A cysteine, the residue that attacks glutamine in enzymes of this family, is the landmark of this site on a bacterial glutamine amidotransferase domain-containing protein. The binder is a 94-residue helical minibinder that meets the site mainly through its third helix. All structures and binding outcomes here come from computation, not from measurement.

Target sequence: MVIDNYDSFTYNLVHYIGECNKEVQVIRNDELTLNEINSLSPEKIVISPGPCTPNEAGISVELAKKTEVPLLGVCLGHQSIGAAFGGKIIKAPEVFHGKVSKVNHSGEGIFKGIPNPYSVVRYHSLIIDSQTMPEELMTTSTIEGNAEIIMGIEHKIKPIYGVQFHPESIDTDHGMKLIRNFLDL

Starting binder: QKIEPIEQTKELAALMRQTHMSMRAEGRGSKRSKRLRKKIRKAIKRTKKDIKEYEEMLEDLEDRGASEEVQYAMMMVVDGLYIMLFYMRELLRQ

Backbone model:
Amino acid sequence: MVIDNYDSFTYNLVHYIGECNKEVQVIRNDELTLNEINSLSPEKIVISPGPCTPNEAGISVELAKKTEVPLLGVCLGHQSIGAAFGGKIIKAPEVFHGKVSKVNHSGEGIFKGIPNPYSVVRYHSLIIDSQTMPEELMTTSTIEGNAEIIMGIEHKIKPIYGVQFHPESIDTDHGMKLIRNFLDL
Amino acid sequence: QKIEPIEQTKELAALMRQTHMSMRAEGRGSKRSKRLRKKIRKAIKRTKKDIKEYEEMLEDLEDRGASEEVQYAMMMVVDGLYIMLFYMRELLRQ
């Protein structure tokens, strides 16, 4: 299931998931309640990018907090996970609009078998504040040379994963591998 | 107002999907594929204009000392416009 935050790229995510031979249902962030989503019995959830803050992302924050199935948040979805557990969303020290950065990562979970460091594309003005990282979350990826710029997170207990960058872009190296790693959980 | 940006995004996403599918099935040189790519180029030009207008609005909001919630929401709109722009360019490179 993909939660669409009214993003022009939700269909790129749907395309990548379909390349992994998975059926995809797309639900807008304001279309269904949590109970209605649970009644559909999704195997896994992906929260899309979007042109809003977590406060305007509909069900995304509540779903990230309460889900019992594997969940991946991309860009806004990643920020929604941070907000769900009490982290703050703040202005990034530098705005990136389509520039490639190198990131360090854990080499585990969704990053299994991906080179470290590696190149990702960024389209964001906001980040999860490293100084208010919730105790339930751990950092799994940062900008190479600046560990305060969080690019990936994971919940310590639940199968909840977030990336600030865009694995669905052709300018992100190994984007399909990251998506496949999530889907194979 | 919330609906207008959403409807424009839906129409553009549909155009991008149609263009991608035409290029895969019929090739870049087909009449349909060429027509769809021309629509994408027009959408790129419009999106660049929108980015400039929204960046000016964001500067005005910052200069007026608008709340962080308002400024961050506008920053996310600008991010979204750049995302649309760069993915349309990705589509045309295929």

Each design places mutations in the template, meaning the best binder so far.

## Design 1: I6->P and Y72->L

After I6->P and Y72->L, the binder is predicted to hold the target more tightly than the starting sequence does. In the binder's opening loop, I6 rests on target Y6, whereas proline finds no lasting partner. On helix 3, leucine keeps the tyrosine's contacts with target K91 and L126 but gives up target I90, and neighbouring binder Q71 gains a hydrogen bond to target K91. The smaller side chain may let the helix settle better, though neither mutation is tested alone. Both enter the template.

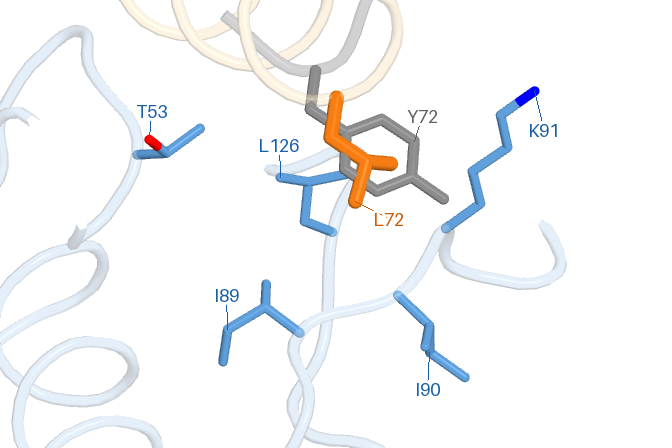
Y72->L beside target I90, K91 and L126, with the old side chain gray, the new one orange and target residues blue. Throughout, dashed lines are the polar contacts of just the one model drawn; the discussion ignores those that don't recur across predictions.

## Design 2: L72->I and M76->Y

Predicted binding after L72->I and M76->Y: improved. Binder I72 stays on target L126 and leaves target K91. One turn along helix 3, tyrosine covers target C52, T53 and L126 as methionine does, but also reaches target P54 and I89 and hydrogen-bonds to target Q79. A ring tipped with a hydroxyl plausibly suits this partly polar pocket, although the gain belongs to the pair. Both are carried forward.

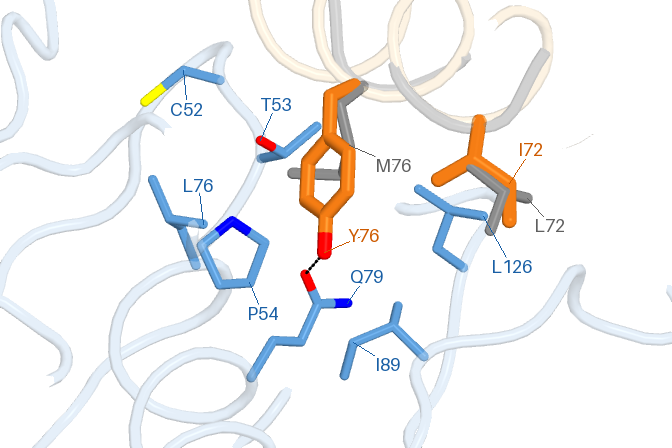
M76->Y and L72->I among target C52, T53, P54, Q79, I89 and L126.

## Design 3: M16->S and V78->Y

Modelling suggests that, with M16->S and V78->Y, the binder loses affinity. M16 on helix 1 lies against target S8 and F9, while the short serine has no stable contact. On helix 3, tyrosine leans on target H97, which valine only grazes, but binder Y87 loses its hydrogen bonds to target H166 and E168. The added packing apparently fails to offset these losses, and the template stands.

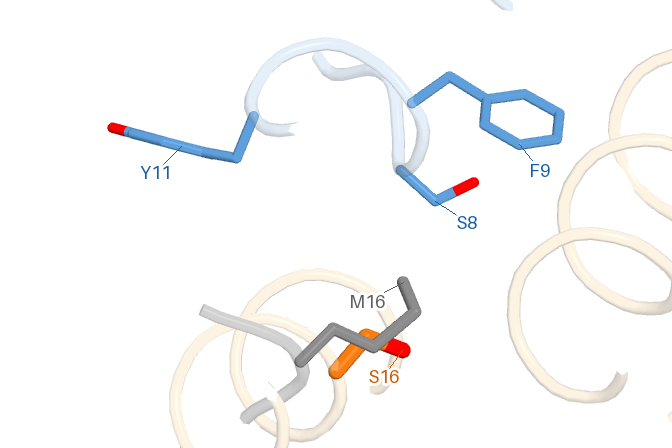
M16->S near target S8, F9 and Y11.

## Design 4: D79->L

When D79->L is introduced into the template, predicted binding is greatly weakened. From the middle of helix 3, the aspartate hydrogen-bonds to target H97 and S125, including the serine's backbone, and sits against target H124. Leucine is similar in size but cannot accept hydrogen bonds, which probably explains why the binder can no longer be placed reliably. The template keeps D79.

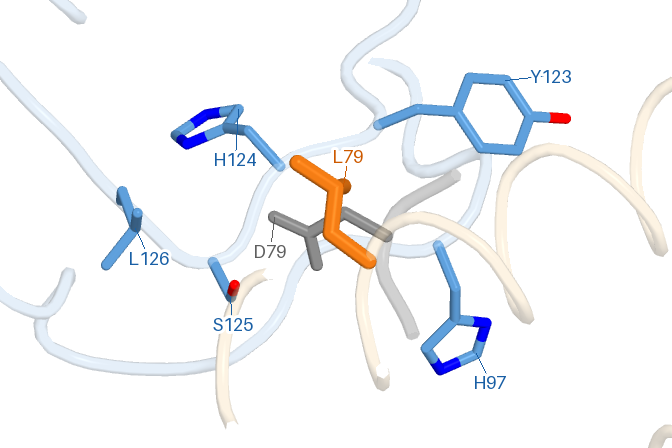
D79->L with target H97, H124 and S125.

## Design 5: M75->E

After M75->E, the modelled binder holds the target more loosely than the template does. This helix 3 methionine lies across target K91, S125 and L126. Glutamate forms a salt bridge with that lysine and a hydrogen bond with the serine, and still touches the leucine. These bonds look attractive, but they may not repay the cost of stripping water from a charge beside a hydrophobic patch. Methionine stays.

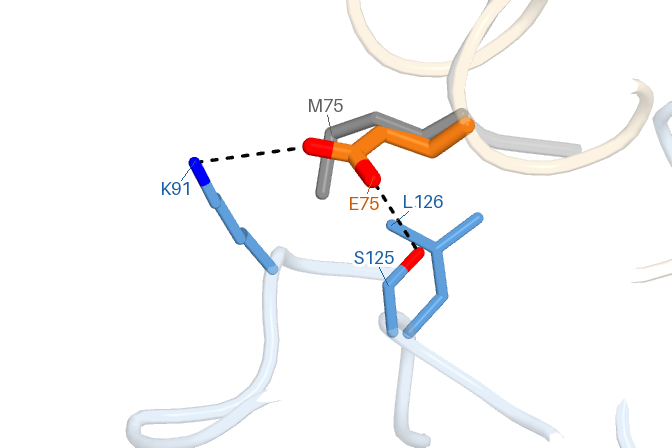
M75->E against target K91, S125 and L126.

## Design 6: F86->N

Computed binding after F86->N: improved. The phenylalanine on helix 3 spreads over target H97, G98 and Y123, whereas asparagine touches only the tyrosine and hydrogen-bonds to it. A smaller, polar residue may fit this spot more comfortably. Helix 1 also adjusts: binder T9 gains a backbone hydrogen bond with target S8, binder A13 meets target D7, and binder M16 moves from target F9 to Y11. Although hydrogen bonds to target H15 and H166 disappear, N86 joins the template.

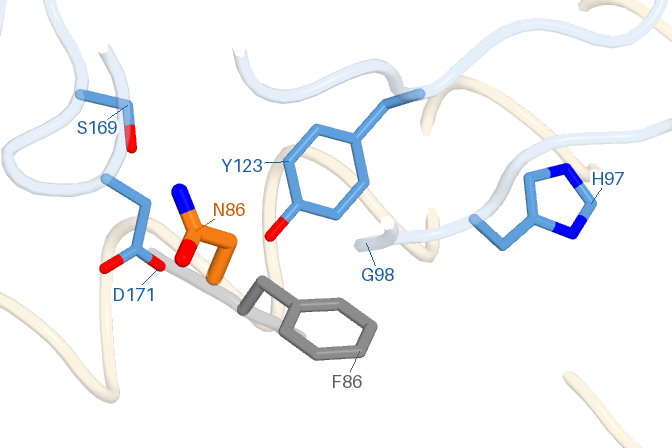
F86->N beside target H97, G98 and Y123.

## Design 7: D79->P and E90->P

Modelling suggests a large loss of affinity upon D79->P and E90->P. In the template, binder D79 bonds to target H97 and S125, and binder E90 to target N12, S169 and the backbone of I170. With the prolines, no dependable binding arrangement emerges. Proline cannot replace those side-chain bonds and also lacks the backbone NH a helix needs, so helix 3 itself may be disrupted. Neither mutation is kept.

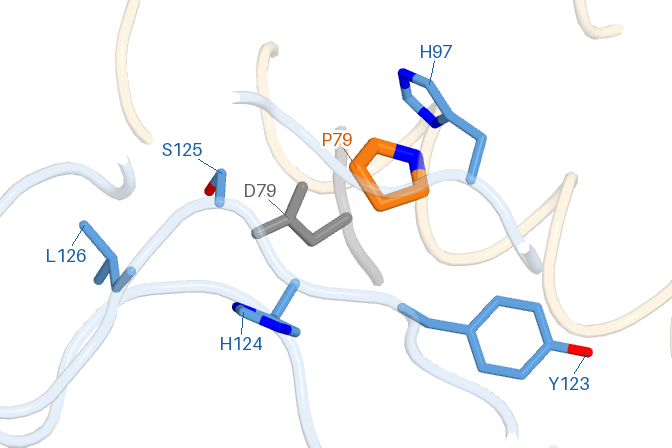
D79->P with target H97, Y123, H124 and S125.

## Design 8: N86->M and Y87->F

When N86->M and Y87->F are introduced, predicted binding is essentially unchanged. Methionine trades the hydrogen bond to target Y123 for broader packing across target Y123, H166 and S169. Phenylalanine keeps the ring against target F9, N12 and E168 but lacks the hydroxyl that bonds to the glutamate. Either these hydrogen bonds contribute little or the new packing compensates. The template retains N86 and Y87.

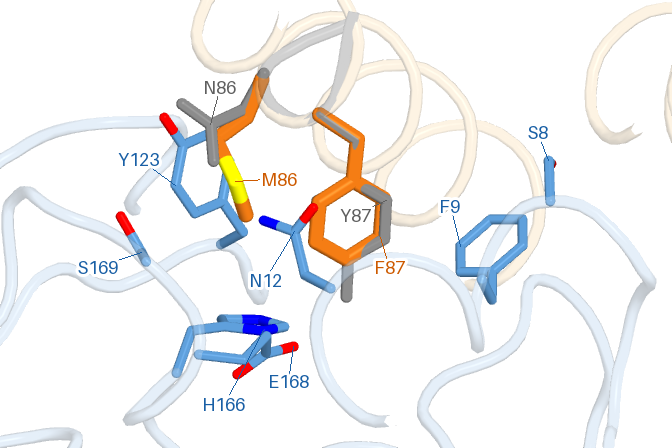
Y87->F and N86->M among target F9, N12, Y123, H166, E168 and S169.

## Design 9: K2->R and M84->Y

After K2->R and M84->Y, the binder is expected to grip more loosely than the template. In the opening loop, arginine makes a salt bridge with target E56 where lysine has no regular partner. On helix 3, tyrosine gives up methionine's contact with target F9, lying on target D7 and S8 and bonding to the backbone of target Y6. Binder P5, T9 and A13 all lose interactions, suggesting that the larger ring displaces the loop and helix 1. The pair is dropped.

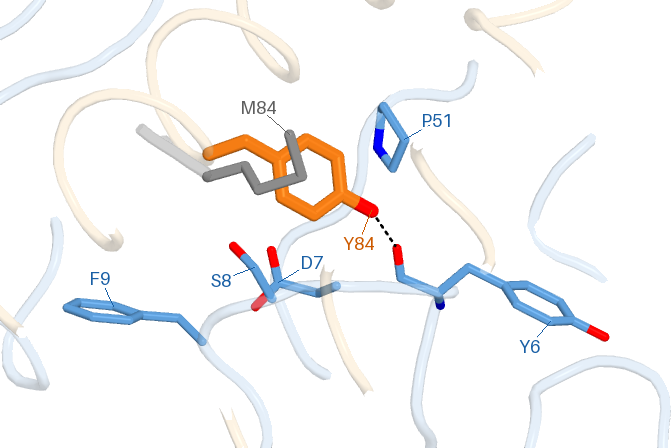
M84->Y near target Y6, D7, S8 and F9.

## Design 10: P5->L and N86->I

Predicted binding after P5->L and N86->I: reduced. Leucine touches target Y6 and P51 just as the loop proline does. Isoleucine stays against target Y123 without the hydrogen bond, and binder Y82 loses contact with that same ring. A floppier loop or an awkward branched side chain at binder position 86 could be responsible. The template is unchanged.

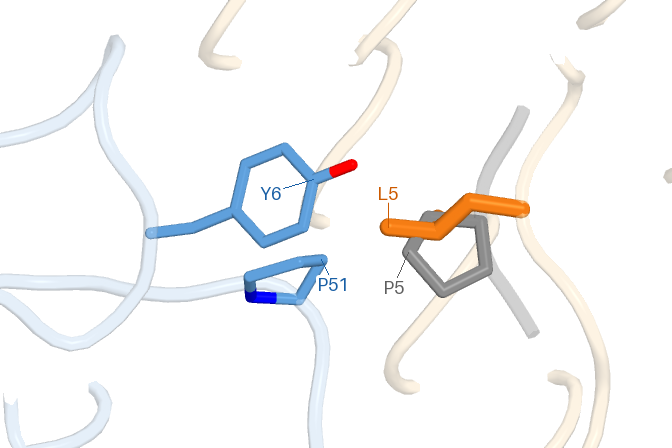
P5->L beside target Y6 and P51.

## Design 11: M84->L

Modelling suggests that the binder retains its affinity upon M84->L. Both side chains reach from helix 3 to target S8 and F9, so a medium-sized hydrophobic residue seems sufficient here. With no clear gain, M84 remains.

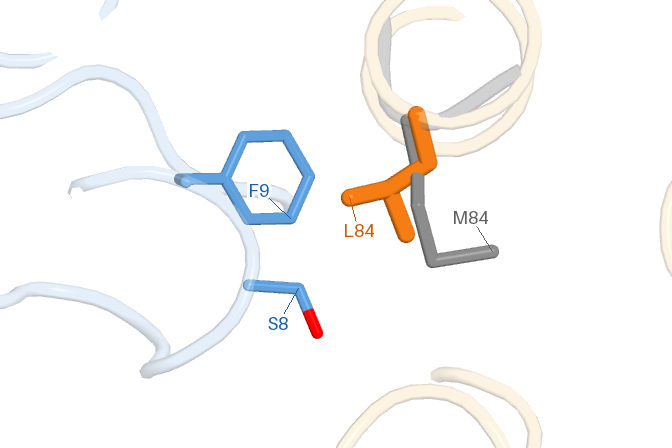
M84->L against target S8 and F9.

## Design 12: I83->W and R93->V

Introducing I83->W and R93->V weakens computed binding. Binder I83 nestles among target F9, Y123 and H166, and tryptophan extends further, to target E168 and S169. At the end of helix 3, valine loses arginine's contact with target I170. Helix 1 also sheds interactions with target S8 and Y11, so the bulky indole may be wedging the partners apart, though its effect cannot be separated from the valine's. Neither is adopted.

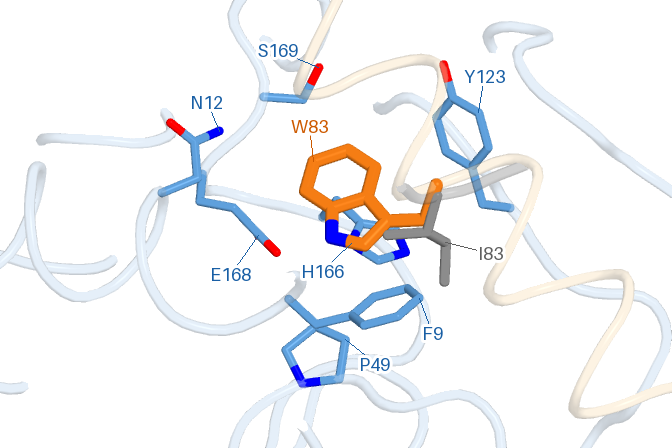
I83->W among target F9, Y123, H166, E168 and S169.

## Design 13: L12->I

After L12->I, the binder is predicted to hold on about as tightly as the template. Either isomer on helix 1 only brushes target S8, and a new hydrogen bond from binder T9 to target Y6 brings no evident benefit. The binder keeps L12.

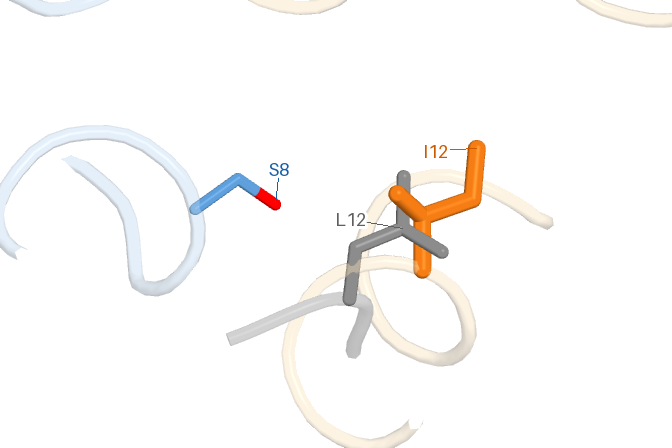
L12->I near target S8.

## Design 14: P5->I and D79->E

Modelled binding after P5->I and D79->E: sharply reduced. Isoleucine preserves the loop's contacts with target Y6 and P51. Glutamate preserves the charge, yet merely rests against target Y123 and H124, without aspartate's hydrogen bonds to target H97 and S125. Its extra methylene probably carries the carboxylate out of position, although the loop mutation may contribute. Both are set aside.

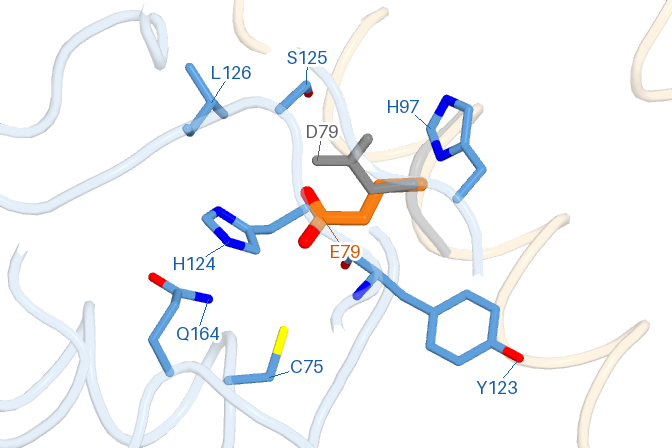
D79->E with target C75, H97, Y123, H124 and S125.

## Design 15: A13->D

Modelling suggests that affinity holds steady upon A13->D. Alanine on helix 1 touches target D7, and aspartate touches target S8 as well. Placing one acid near another carries no apparent net penalty, perhaps because water can still reach them. A13 stays in the template.

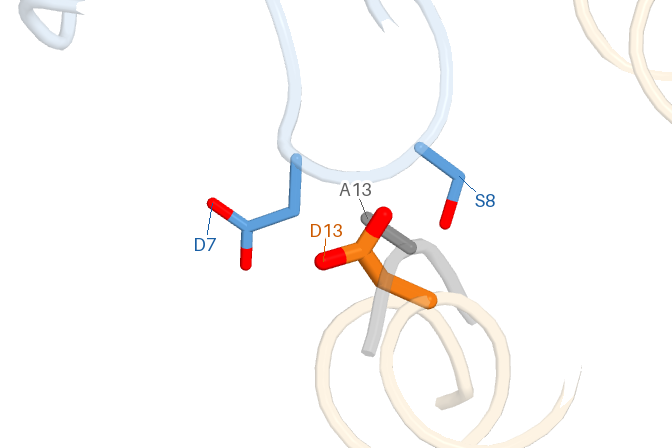
A13->D beside target D7 and S8.

## Design 16: T9->D

When T9->D is introduced, expected binding is left much the same. The helix 1 threonine lies on target Y6 and shares a backbone hydrogen bond with target S8, while aspartate makes no persistent contact. Those interactions therefore appear dispensable. The template keeps T9.

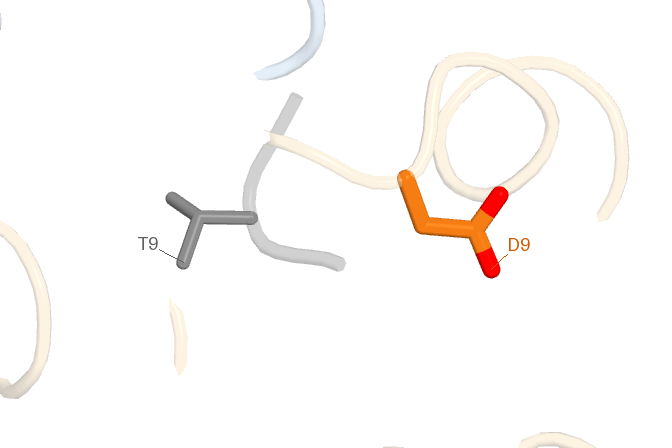
T9->D, with the old binder laid onto the new pose and no target residue close enough to draw.

## Design 17: Y87->Q and E90->I

After Y87->Q and E90->I, the predicted hold on the target is looser than the template's. Glutamine still touches target F9 and hydrogen-bonds to target N12, but loses target E168. Isoleucine keeps contact with target I170 while giving up all of glutamate's hydrogen bonds, and helix 1 loses interactions too. Removing the like charge near target D171 apparently does not make up for dismantling this polar network at the end of helix 3. Neither mutation is retained.

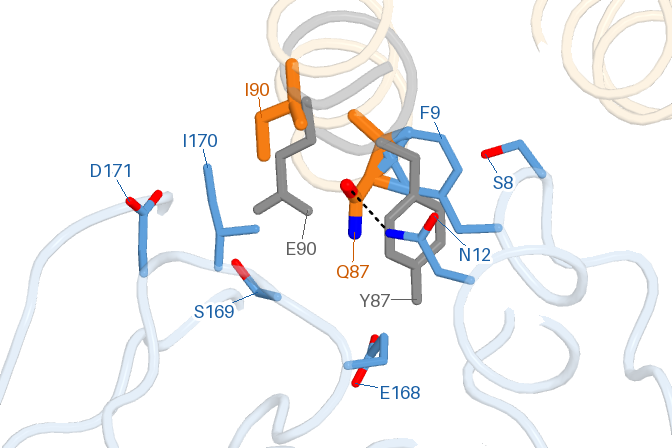
Y87->Q and E90->I among target F9, N12, E168, S169, I170 and D171.

## The preferred binder and what the target wants

Design 6 is the best of the series, carrying I6->P, Y72->I, M76->Y and F86->N relative to the start. Its predicted binding is far better than the starting binder's, and its interface is modelled with confidence.

Final binder: QKIEPPEQTKELAALMRQTHMSMRAEGRGSKRSKRLRKKIRKAIKRTKKDIKEYEEMLEDLEDRGASEEVQIAMMYVVDGLYIMLNYMRELLRQ

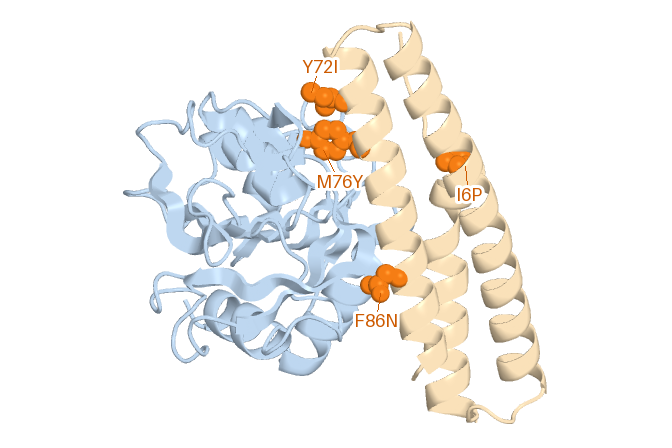
The final complex, with the target pale blue, the binder pale orange and side chains that differ from the start as orange spheres.

Above all, the predictions favor aspartate at binder position 79, hydrogen-bonded to target H97 and S125. Every design that replaces it fares far worse, even the one with glutamate. Nearby, they favor uncharged packing around target L126: an aliphatic residue at binder position 72, methionine over glutamate at 75, and a tyrosine at 76 that reaches target Q79.

Further along helix 3, the preferred binder has moderately sized hydrophobic residues against target F9, with isoleucine at 83 and methionine or leucine at 84. Asparagine outranks phenylalanine at binder position 86, while methionine there is tolerated together with phenylalanine at 87. An aromatic residue at 87 and glutamate at 90 appear worth keeping, though that evidence comes from paired mutations. On helix 1, binder positions 9, 12 and 13 accept the substitutions tried, whereas M16 is safer left in place.

The predictions argue against prolines within helix 3 and, less directly, against large aromatics at binder positions 83 and 84. An added salt bridge or a wider footprint is not enough reason to keep a mutation, particularly when it disturbs existing packing or hydrogen bonds.